The binder, a nanobody, covers a patch of loops and strands on a bacterial cupin domain. Much of this surface is a loop in which glycines and prolines lie among charged side chains. None of these binders has been made or tested, so all structures and binding effects are predictions.

Target sequence: MTARHITWTRDQASGRGEFEGAEFGSEVSIIFTRIDRPGEGPELHRHPYSETFIIRRGTVVFSDGISSFEASAGAVVVVPAGVPHRFTSKSEHLEMIDIHASGNFVTEWLDRPTESSQQAERSHAGHDDWPRQRA

Starting binder: QVQLQESGGGLVQPGGSLRLSCAASGFILQRYGNYWVRQAPEKGLEWVSTISSGDGVTYYKDSVKGRFTVSRDNAKNTLYLQMNSLKPEDAAQYYCATTIFRLGTQTDYRGQGTQVTVSS

Predicted complex (target, then binder):
């Protein structure tokens, strides 16, 4: 038996989930993104690999910090490796599937002071919300 | 330490106005999206309004559009909600909040809230 599975339930409070494919022998990592409020979304960032977004519900604005475009349910958005991006929900209840072309998440935040600040906040908060989201 | 503190609530008659304030310390408001939520007795939290990070674009729940205005004074690190034409259904505990996105995590910070009461 070589196939593996991960059970993820959408009955969790947030409707979010993620896994790193390396744990399961995959070269792909996935985030199930749900943003309930318009105007919410991650800061500008980039990855050393491509990221593919499948918009399942709602409307989202993607930006590279200079220009932007909208995508709605049914759209697929591809951000090539190294390209700065952020996204912001334009609707109530945005849902997307976020596919990272890597077995592990690697994120470079472009508007943050340091990685240590990000690490300290995570540790210090003592906060284990699930599902989690990555940019 | 991260802190959000709301003020400006009170008792007002229908049709009246209130301005809520939210003073932030320990972080810079404009780096993140900031929003107002409210909770009426025996109800869940209801999103009211958001002002986005960076460009400062504002968003409103349909039931408050045209009556409420969210704004941010970056020099004072303070979020505001101007509430006009208040209705009995607007009575609630109002909270300001900020969501920080990092490494697969959304972390919500919010204050203790301020009470808005609308009665004749």
């Amino acid at each position: 038996m070589t196939a593996r599975h991960i059970t993820w339930t959408r009955d969790q409070a947030s409707g979010r989930g993620e896994f790193e494919g390396a744990e399961f022998g995959s070269e792909v990592s996935i985030i199930f993104t749900r943003i309930d409020r318009p105007g919410e979304g991650p800061e500008l960032h980039r990855h050393p690999y491509s990221e593919t977004f499948i918009i399942r519900r709602g409307t989202v604005v993607f930006s590279d910090g200079i220009s932007s475009f909208e995508a709605s349910a049914g759209a697929v958005v591809v951000v090539p490796a190294g390209v700065p991006h952020r996204f912001t929900s334009k609707s109530e209840h945005l849902e997307m599937i976020d596919i990272h072309a890597s077995g592990n998440f690697v994120t470079e935040w472009l508007d943050r002071p340091t990685e240590s600040s990000q690490q300290a906040e995570r540790s210090h908060a003592g906060h284990d919300d699930w599902p989690r989201q990555r940019a | 330490q991260v802190q959000l503190q709301e003020s400006g609530g009170g008792l007002v008659q229908p049709g009246g106005s209130l301005r809520l304030s939210c003073a932030a310390s320990g972080f810079i408001l404009q780096r993140y999206g900031n929003y107002w939520v409210r909770q009426a007795p025996e109800k869940g939290l209801e999103w009211v309004s958001t002002i986005s990070s960076g460009d400062g674009v504002t968003y409103y729940k349909d039931s408050v559009k045209g009556r409420f205005t969210v704004s941010r004074d970056n020099a004072k690190n303070t979020l505001y909600l101007q509430m006009n034409s208040l209705k009995p259904e607007d009575a609630a505990q109002y909270y300001c909040a900020t969501t920080i996105f990092r490494l697969g995590t959304q972390t919500d910070y919010r204050g203790q809230g301020t009470q808005v009461t609308v009665s004749s």

Numbering runs sequentially along each chain, without an antibody scheme. Residues belong to the binder unless marked as the target's, and CDR1 to CDR3 are the binder's variable loops. Each trial mutates the best design so far, called the reference, and is judged against it.

Problem 1. Determine whether binding rises after G104M in CDR3.

Solution. No, predicted binding stays flat, and the reference stands. Glycine only grazes target E18, whereas methionine reaches target E20, F105 and R134. However, the binder shifts, separating F101 from target E40 and breaking the hydrogen bond from Q106 to target R16. Gains and losses may cancel.

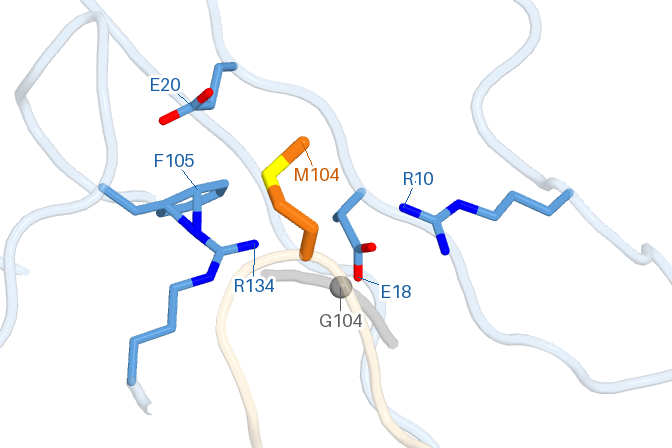
G104M near target E18, E20, F105 and R134, with the old binder laid onto the new pose (old side chain gray, new orange, target residues blue). Here and below, any dashes link polar atoms that lie close in one sampled model; a bond that most other predictions lack is treated as absent in the text.

Problem 2. Does the variant with F101N and Q106L, both in CDR3, bind more tightly or more loosely than the reference?

Solution. More loosely, by prediction. F101 rests against target I35, E40, G41 and P42, and Q106 hydrogen-bonds to target R16. The variant cannot be placed reliably. Asparagine lacks the broad ring and leucine's side chain cannot hydrogen-bond, so either could be responsible.

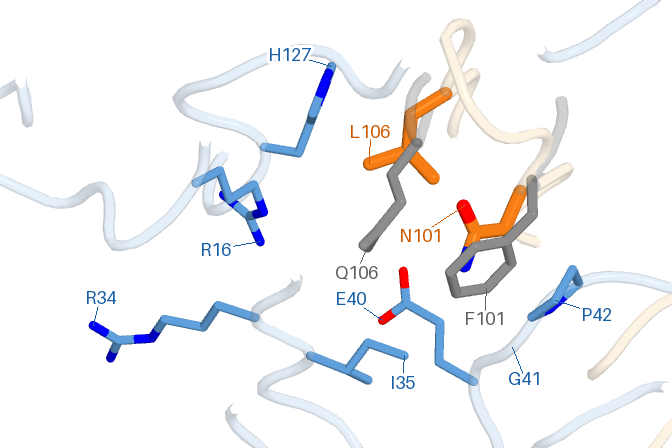
F101N and Q106L near target R16, I35 and E40 to P42.

Problem 3. What happens to binding when the binder carries Y59D in CDR2 and T99S in CDR3?

Solution. Binding is expected to deteriorate. Y59 lies over target P38 and G39, while T99 hydrogen-bonds to target R37. The new contacts are uncertain. A small, charged aspartate seems a poor cover for proline and glycine, but T99S may contribute too.

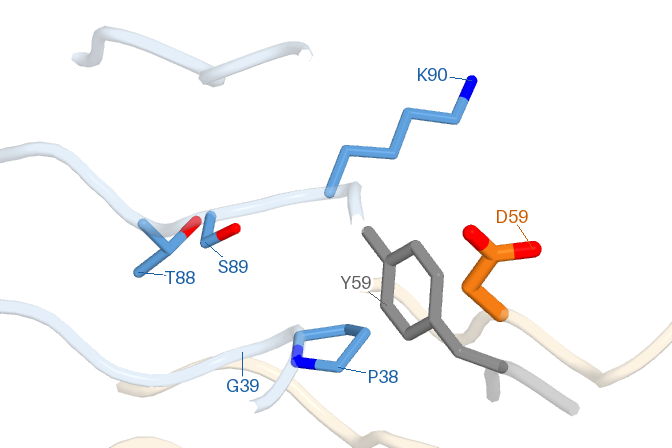
Y59D near target P38, G39 and K90.

Problem 4. Determine whether binding rises after Y32G and Y35E in CDR1.

Solution. No, predicted binding falls. Y32 touches target E43, while Y35 hydrogen-bonds to target R37 and leans on target R37 and E40. No dependable pose emerges for the variant. It loses both rings and may bring a negative charge near target E40, either of which could hurt.

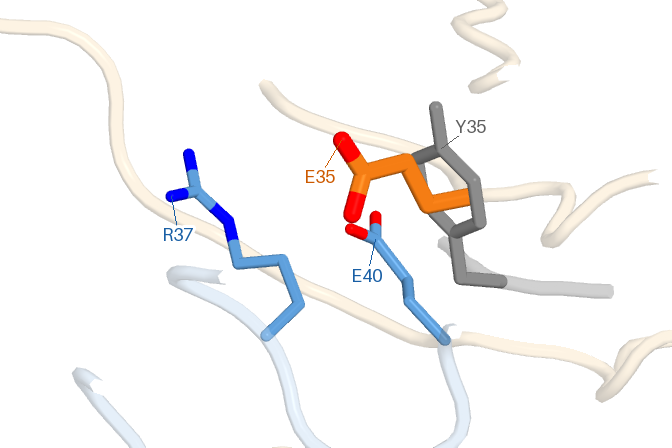
Y35E near target R37 and E40.

Problem 5. Do G26A and Y32F in CDR1 make binding tighter or looser?

Solution. Tighter, by prediction, and both mutations enter the reference. G26 has no lasting contact, while alanine brushes target H124. As the binder shifts, ring 32, now without its hydroxyl, moves from target E43 to target W130. That aromatic pairing may help, though this trial does not separate the mutations.

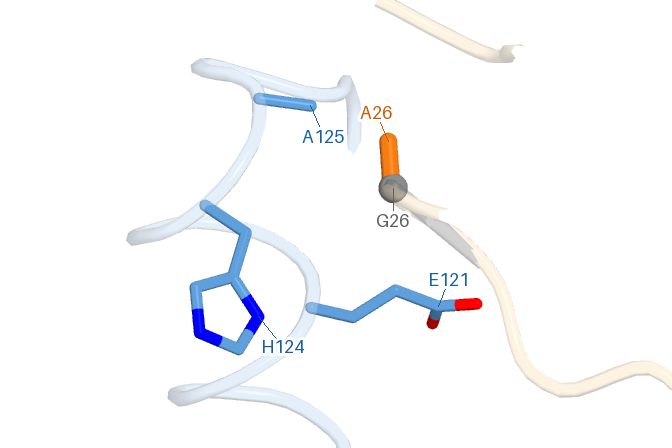
G26A near target E121, H124 and A125, with the old binder laid onto the new pose.

Problem 6. What happens to binding with R31K in CDR1 and S53T in CDR2?

Solution. Modelled binding stays level, and neither is kept. Position 31 trades a salt bridge with target E43 for a hydrogen bond to the backbone of target D111. Position 53 loses its hydrogen bond to target R86. In the shifted pose, R102 gains a bond to the backbone of target E121 and T99 loses its bond to target R37. The exchanges appear to balance.

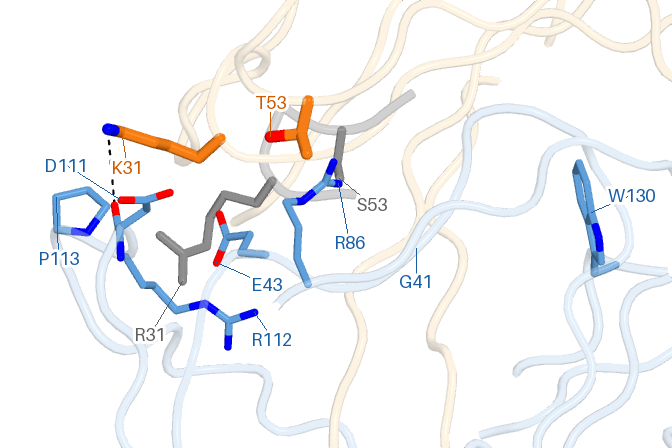
R31K and S53T near target E43, R86, D111 and P113.

Problem 7. Determine whether binding rises after Y59T in CDR2.

Solution. No, predicted binding falls sharply. The tyrosine covers target P38 and G39, and without it the binder has no reliable placement. Proline and glycine offer a ring a shallow surface to lie on, and threonine is probably too short to span it.

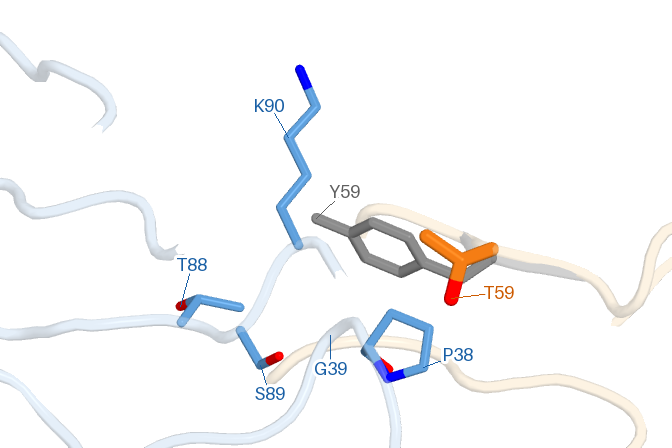
Y59T near target P38, G39 and K90, with the variant laid onto the earlier pose.

Problem 8. Does the S53G variant, altered in CDR2, bind more tightly or more loosely?

Solution. Far more tightly, by prediction, and it becomes the reference. Serine hydrogen-bonds to target R86, whereas glycine merely skims target G39 and R86. The binder resettles, bringing F32 against target E43 and letting the G104 backbone bond to target E18. It gives up a hydrogen bond from T99 to target E40 and a salt bridge from D108 to target R37. Removing the side chain may ease the fit, but the contacts alone do not explain so large a gain.

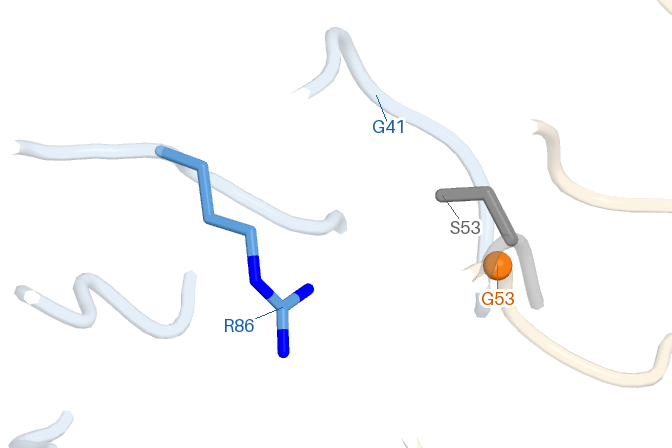
S53G near target G41 and R86.

Problem 9. What happens to binding with R31N in CDR1 and Y59N in CDR2?

Solution. Binding is expected to deteriorate badly. R31 forms a salt bridge with target E43 and touches target P113, while Y59 now covers target P38, G39 and K90. The variant's pose is unresolved, but asparagine supplies neither charge nor ring. Trial 7 suggests that losing Y59 could suffice.

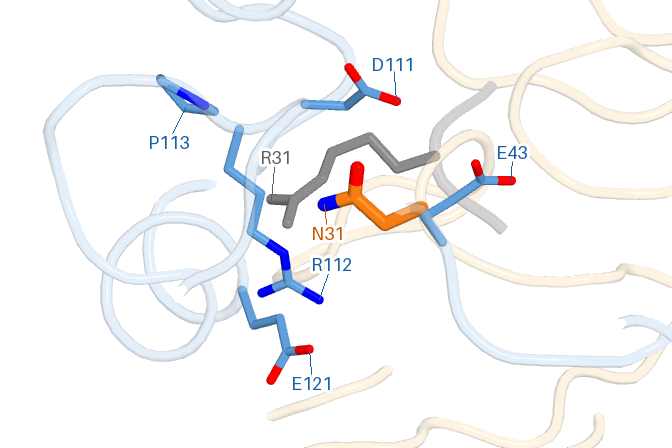
R31N near target E43, D111 and P113.

Problem 10. Determine whether binding rises after L103G and T105Y in CDR3.

Solution. No, computed binding stays flat, so the reference is unchanged. Glycine surrenders leucine's packing against target I31 and F105, while tyrosine settles on target E18, which threonine hardly reaches. As the pose shifts, R31 moves its salt bridge from target E43 to target D111, and F32 and Y59 lose some packing. The new contacts may simply offset those lost.

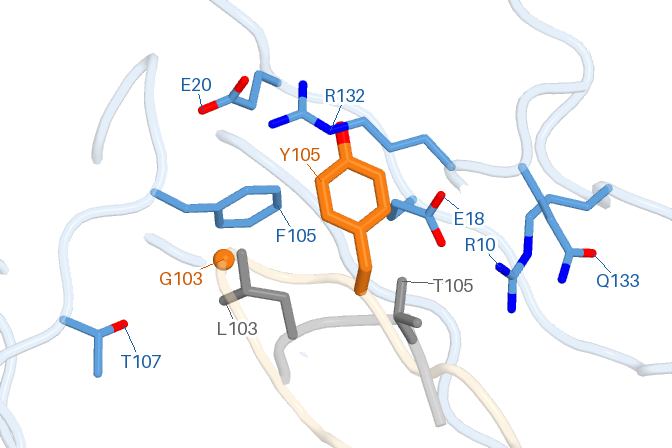
L103G and T105Y near target R10, E18 and F105.

Problem 11. Do I28Q and Y35D in CDR1 make binding tighter or looser?

Solution. Much looser, by prediction. I28 touches target S117, and Y35 engages target R37 and E40. The variant has no trustworthy pose. As in trial 4, an acid replaces Y35, which points to that tyrosine, although neither trial changes it alone.

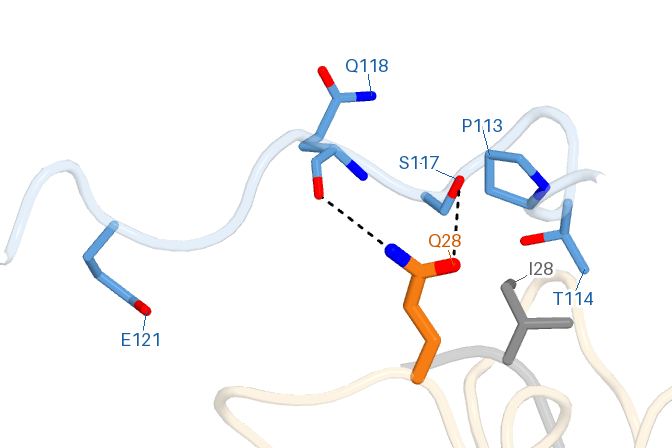
I28Q near target S117, Q118 and E121.

Problem 12. What happens to binding with R31K in CDR1 and Q106R in CDR3?

Solution. Predicted binding deteriorates steeply. Lysine loses the salt bridge with target E43 and touches target T114 instead. Q106 hydrogen-bonds to target R16 and the backbone of target R34, whereas arginine pairs with target E40 but sits near the like charge of target R37. The binder shifts, and R102 also loses its bridge to target E43. Since R31K is tolerated in trial 6, Q106R is the likelier cause.

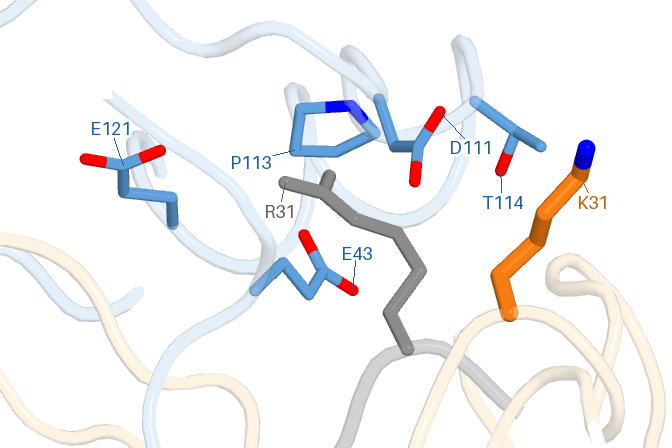
R31K near target E43, P113 and T114.

Problem 13. Determine whether binding rises after Q30S in CDR1 and D108E in CDR3.

Solution. Yes, predicted binding rises, and both are carried forward. Position 30 makes no consistent contact before or after, and either acid at 108 only brushes target R37. The contacts do not explain this gain.

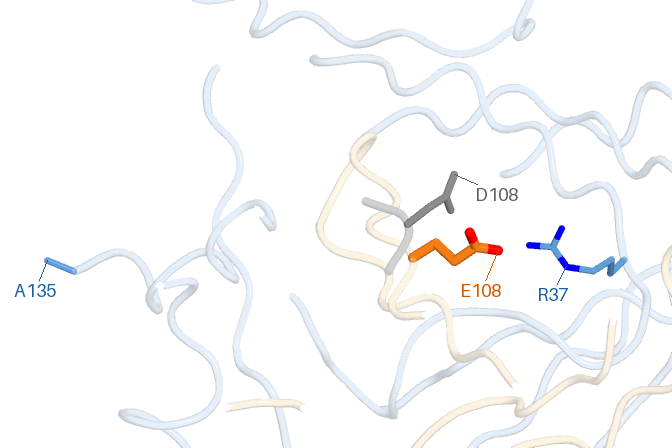
D108E near target R37 and A135.

Problem 14. Does the variant with F101N alone bind more tightly or more loosely?

Solution. Far more loosely, by prediction. The ring spans target I35, E40, G41 and P42, and with asparagine the binder cannot be positioned with confidence. Separated from its partner in trial 2, this mutation is damaging by itself, probably because a small polar group leaves that surface uncovered.

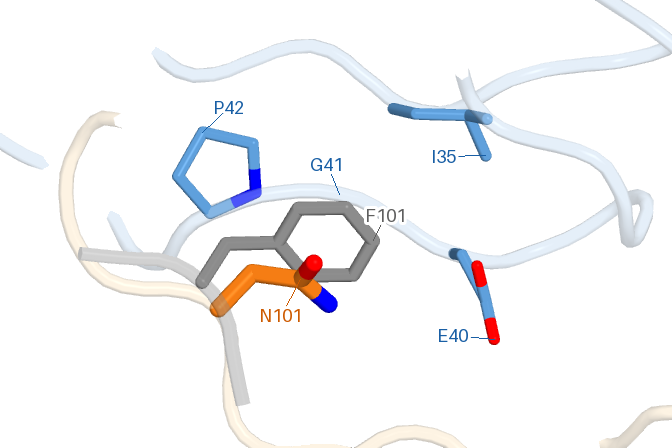
F101N near target I35 and E40 to P42.

Problem 15. What happens to binding with F101M and Q106R in CDR3?

Solution. Modelled binding deteriorates greatly. Methionine touches the same target residues as phenylalanine. Arginine again exchanges glutamine's hydrogen bonds for a salt bridge with target E40, close to target R37. The shifted binder gains a bridge from E108 to target R37, but loses the bonds from Y35 to target R37 and from G104 to target E18. Charge repulsion would fit both Q106R trials, though F101M may share the blame.

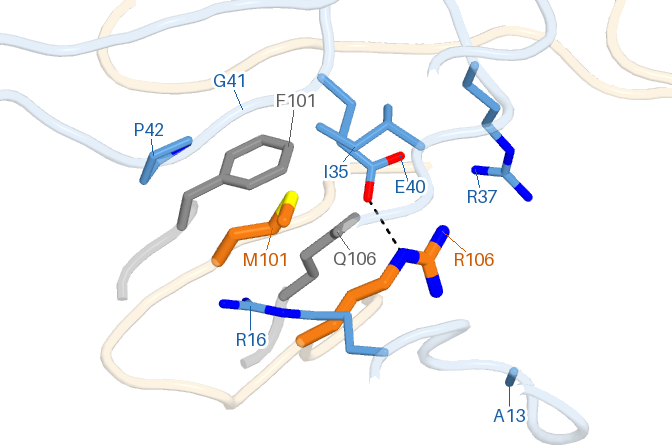
F101M and Q106R near target R16, I35, R37 and E40.

Problem 16. Determine whether binding rises after L103G and G104A in CDR3.

Solution. Yes, it is predicted to rise, and both join the reference. Position 103 trades packing against target I31 and F105 for a backbone-to-backbone hydrogen bond with target R134. A104 keeps the backbone bond to target E18, adds one to target R16 and nestles against target R16, G17 and E18. These gains apparently outweigh the lost R31 bridge to target E43 and Q106 bond to target R16. L103G brings no gain alongside T105Y in trial 10, so its partner seems to matter.

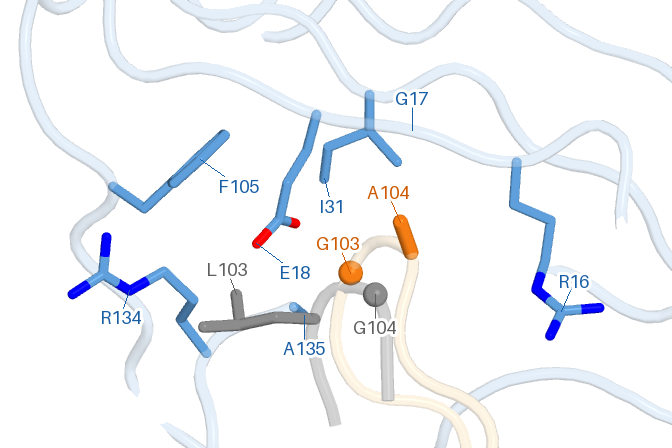
L103G and G104A near target R16, G17, E18 and R134.

Problem 17. Does A26G in CDR1 make binding tighter or looser?

Solution. Neither; it is predicted to bind about as well, and alanine stays. The backbone bond from position 26 to target A125 disappears, as does the R31 bond to the backbone of target D111, while F32 gains contact with target W130. This hints that Y32F matters more in trial 5, although the surrounding design has since changed.

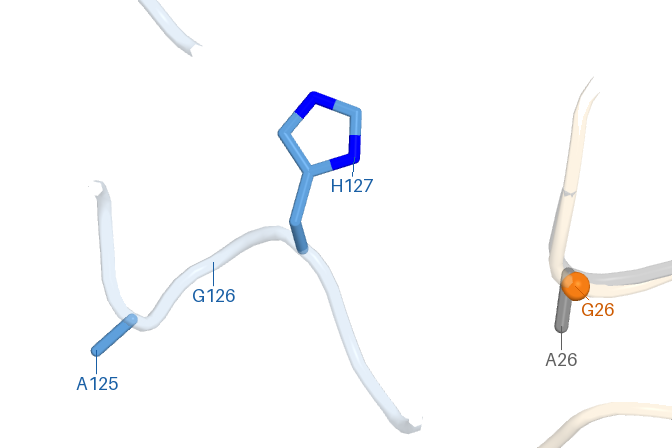
A26G near target A125, G126 and H127.

The best design overall comes from trial 16 and is predicted to bind far better than the start. It carries G26A, Q30S, Y32F, S53G, L103G, G104A and D108E.

Final binder: QVQLQESGGGLVQPGGSLRLSCAASAFILSRFGNYWVRQAPEKGLEWVSTISGGDGVTYYKDSVKGRFTVSRDNAKNTLYLQMNSLKPEDAAQYYCATTIFRGATQTEYRGQGTQVTVSS

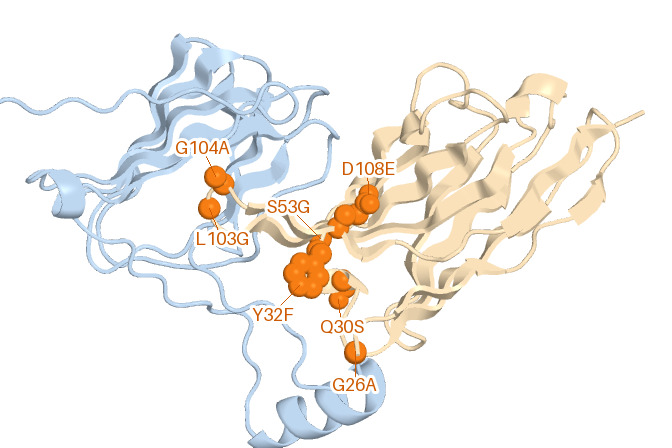
The final complex, with the target pale blue, the binder pale orange and side chains that differ from the start as orange spheres.

Against this target, the predictions favor aromatic side chains around the stretch from target I35 to P42. The clearest cases are Y59 over target P38 and G39, and F101 over target I35 and E40 to P42. Paired mutations also support Y35 beside target R37 and a neutral, hydrogen-bonding glutamine at 106. In the final model, W47, T50 and T99 reinforce this core, while R31 and R102 pair with target E121 and E43 respectively.

Around the core, the predictions favor small residues: glycine at 53, and glycine at 103 together with alanine at 104. Phenylalanine at 32, serine at 30 and glutamate at 108 each appear in a favorable pair. The changes they advise against are small polar residues at 59 or 101 and, less certainly, acids at 35 or an arginine at 106 that brings positive charge next to target R37.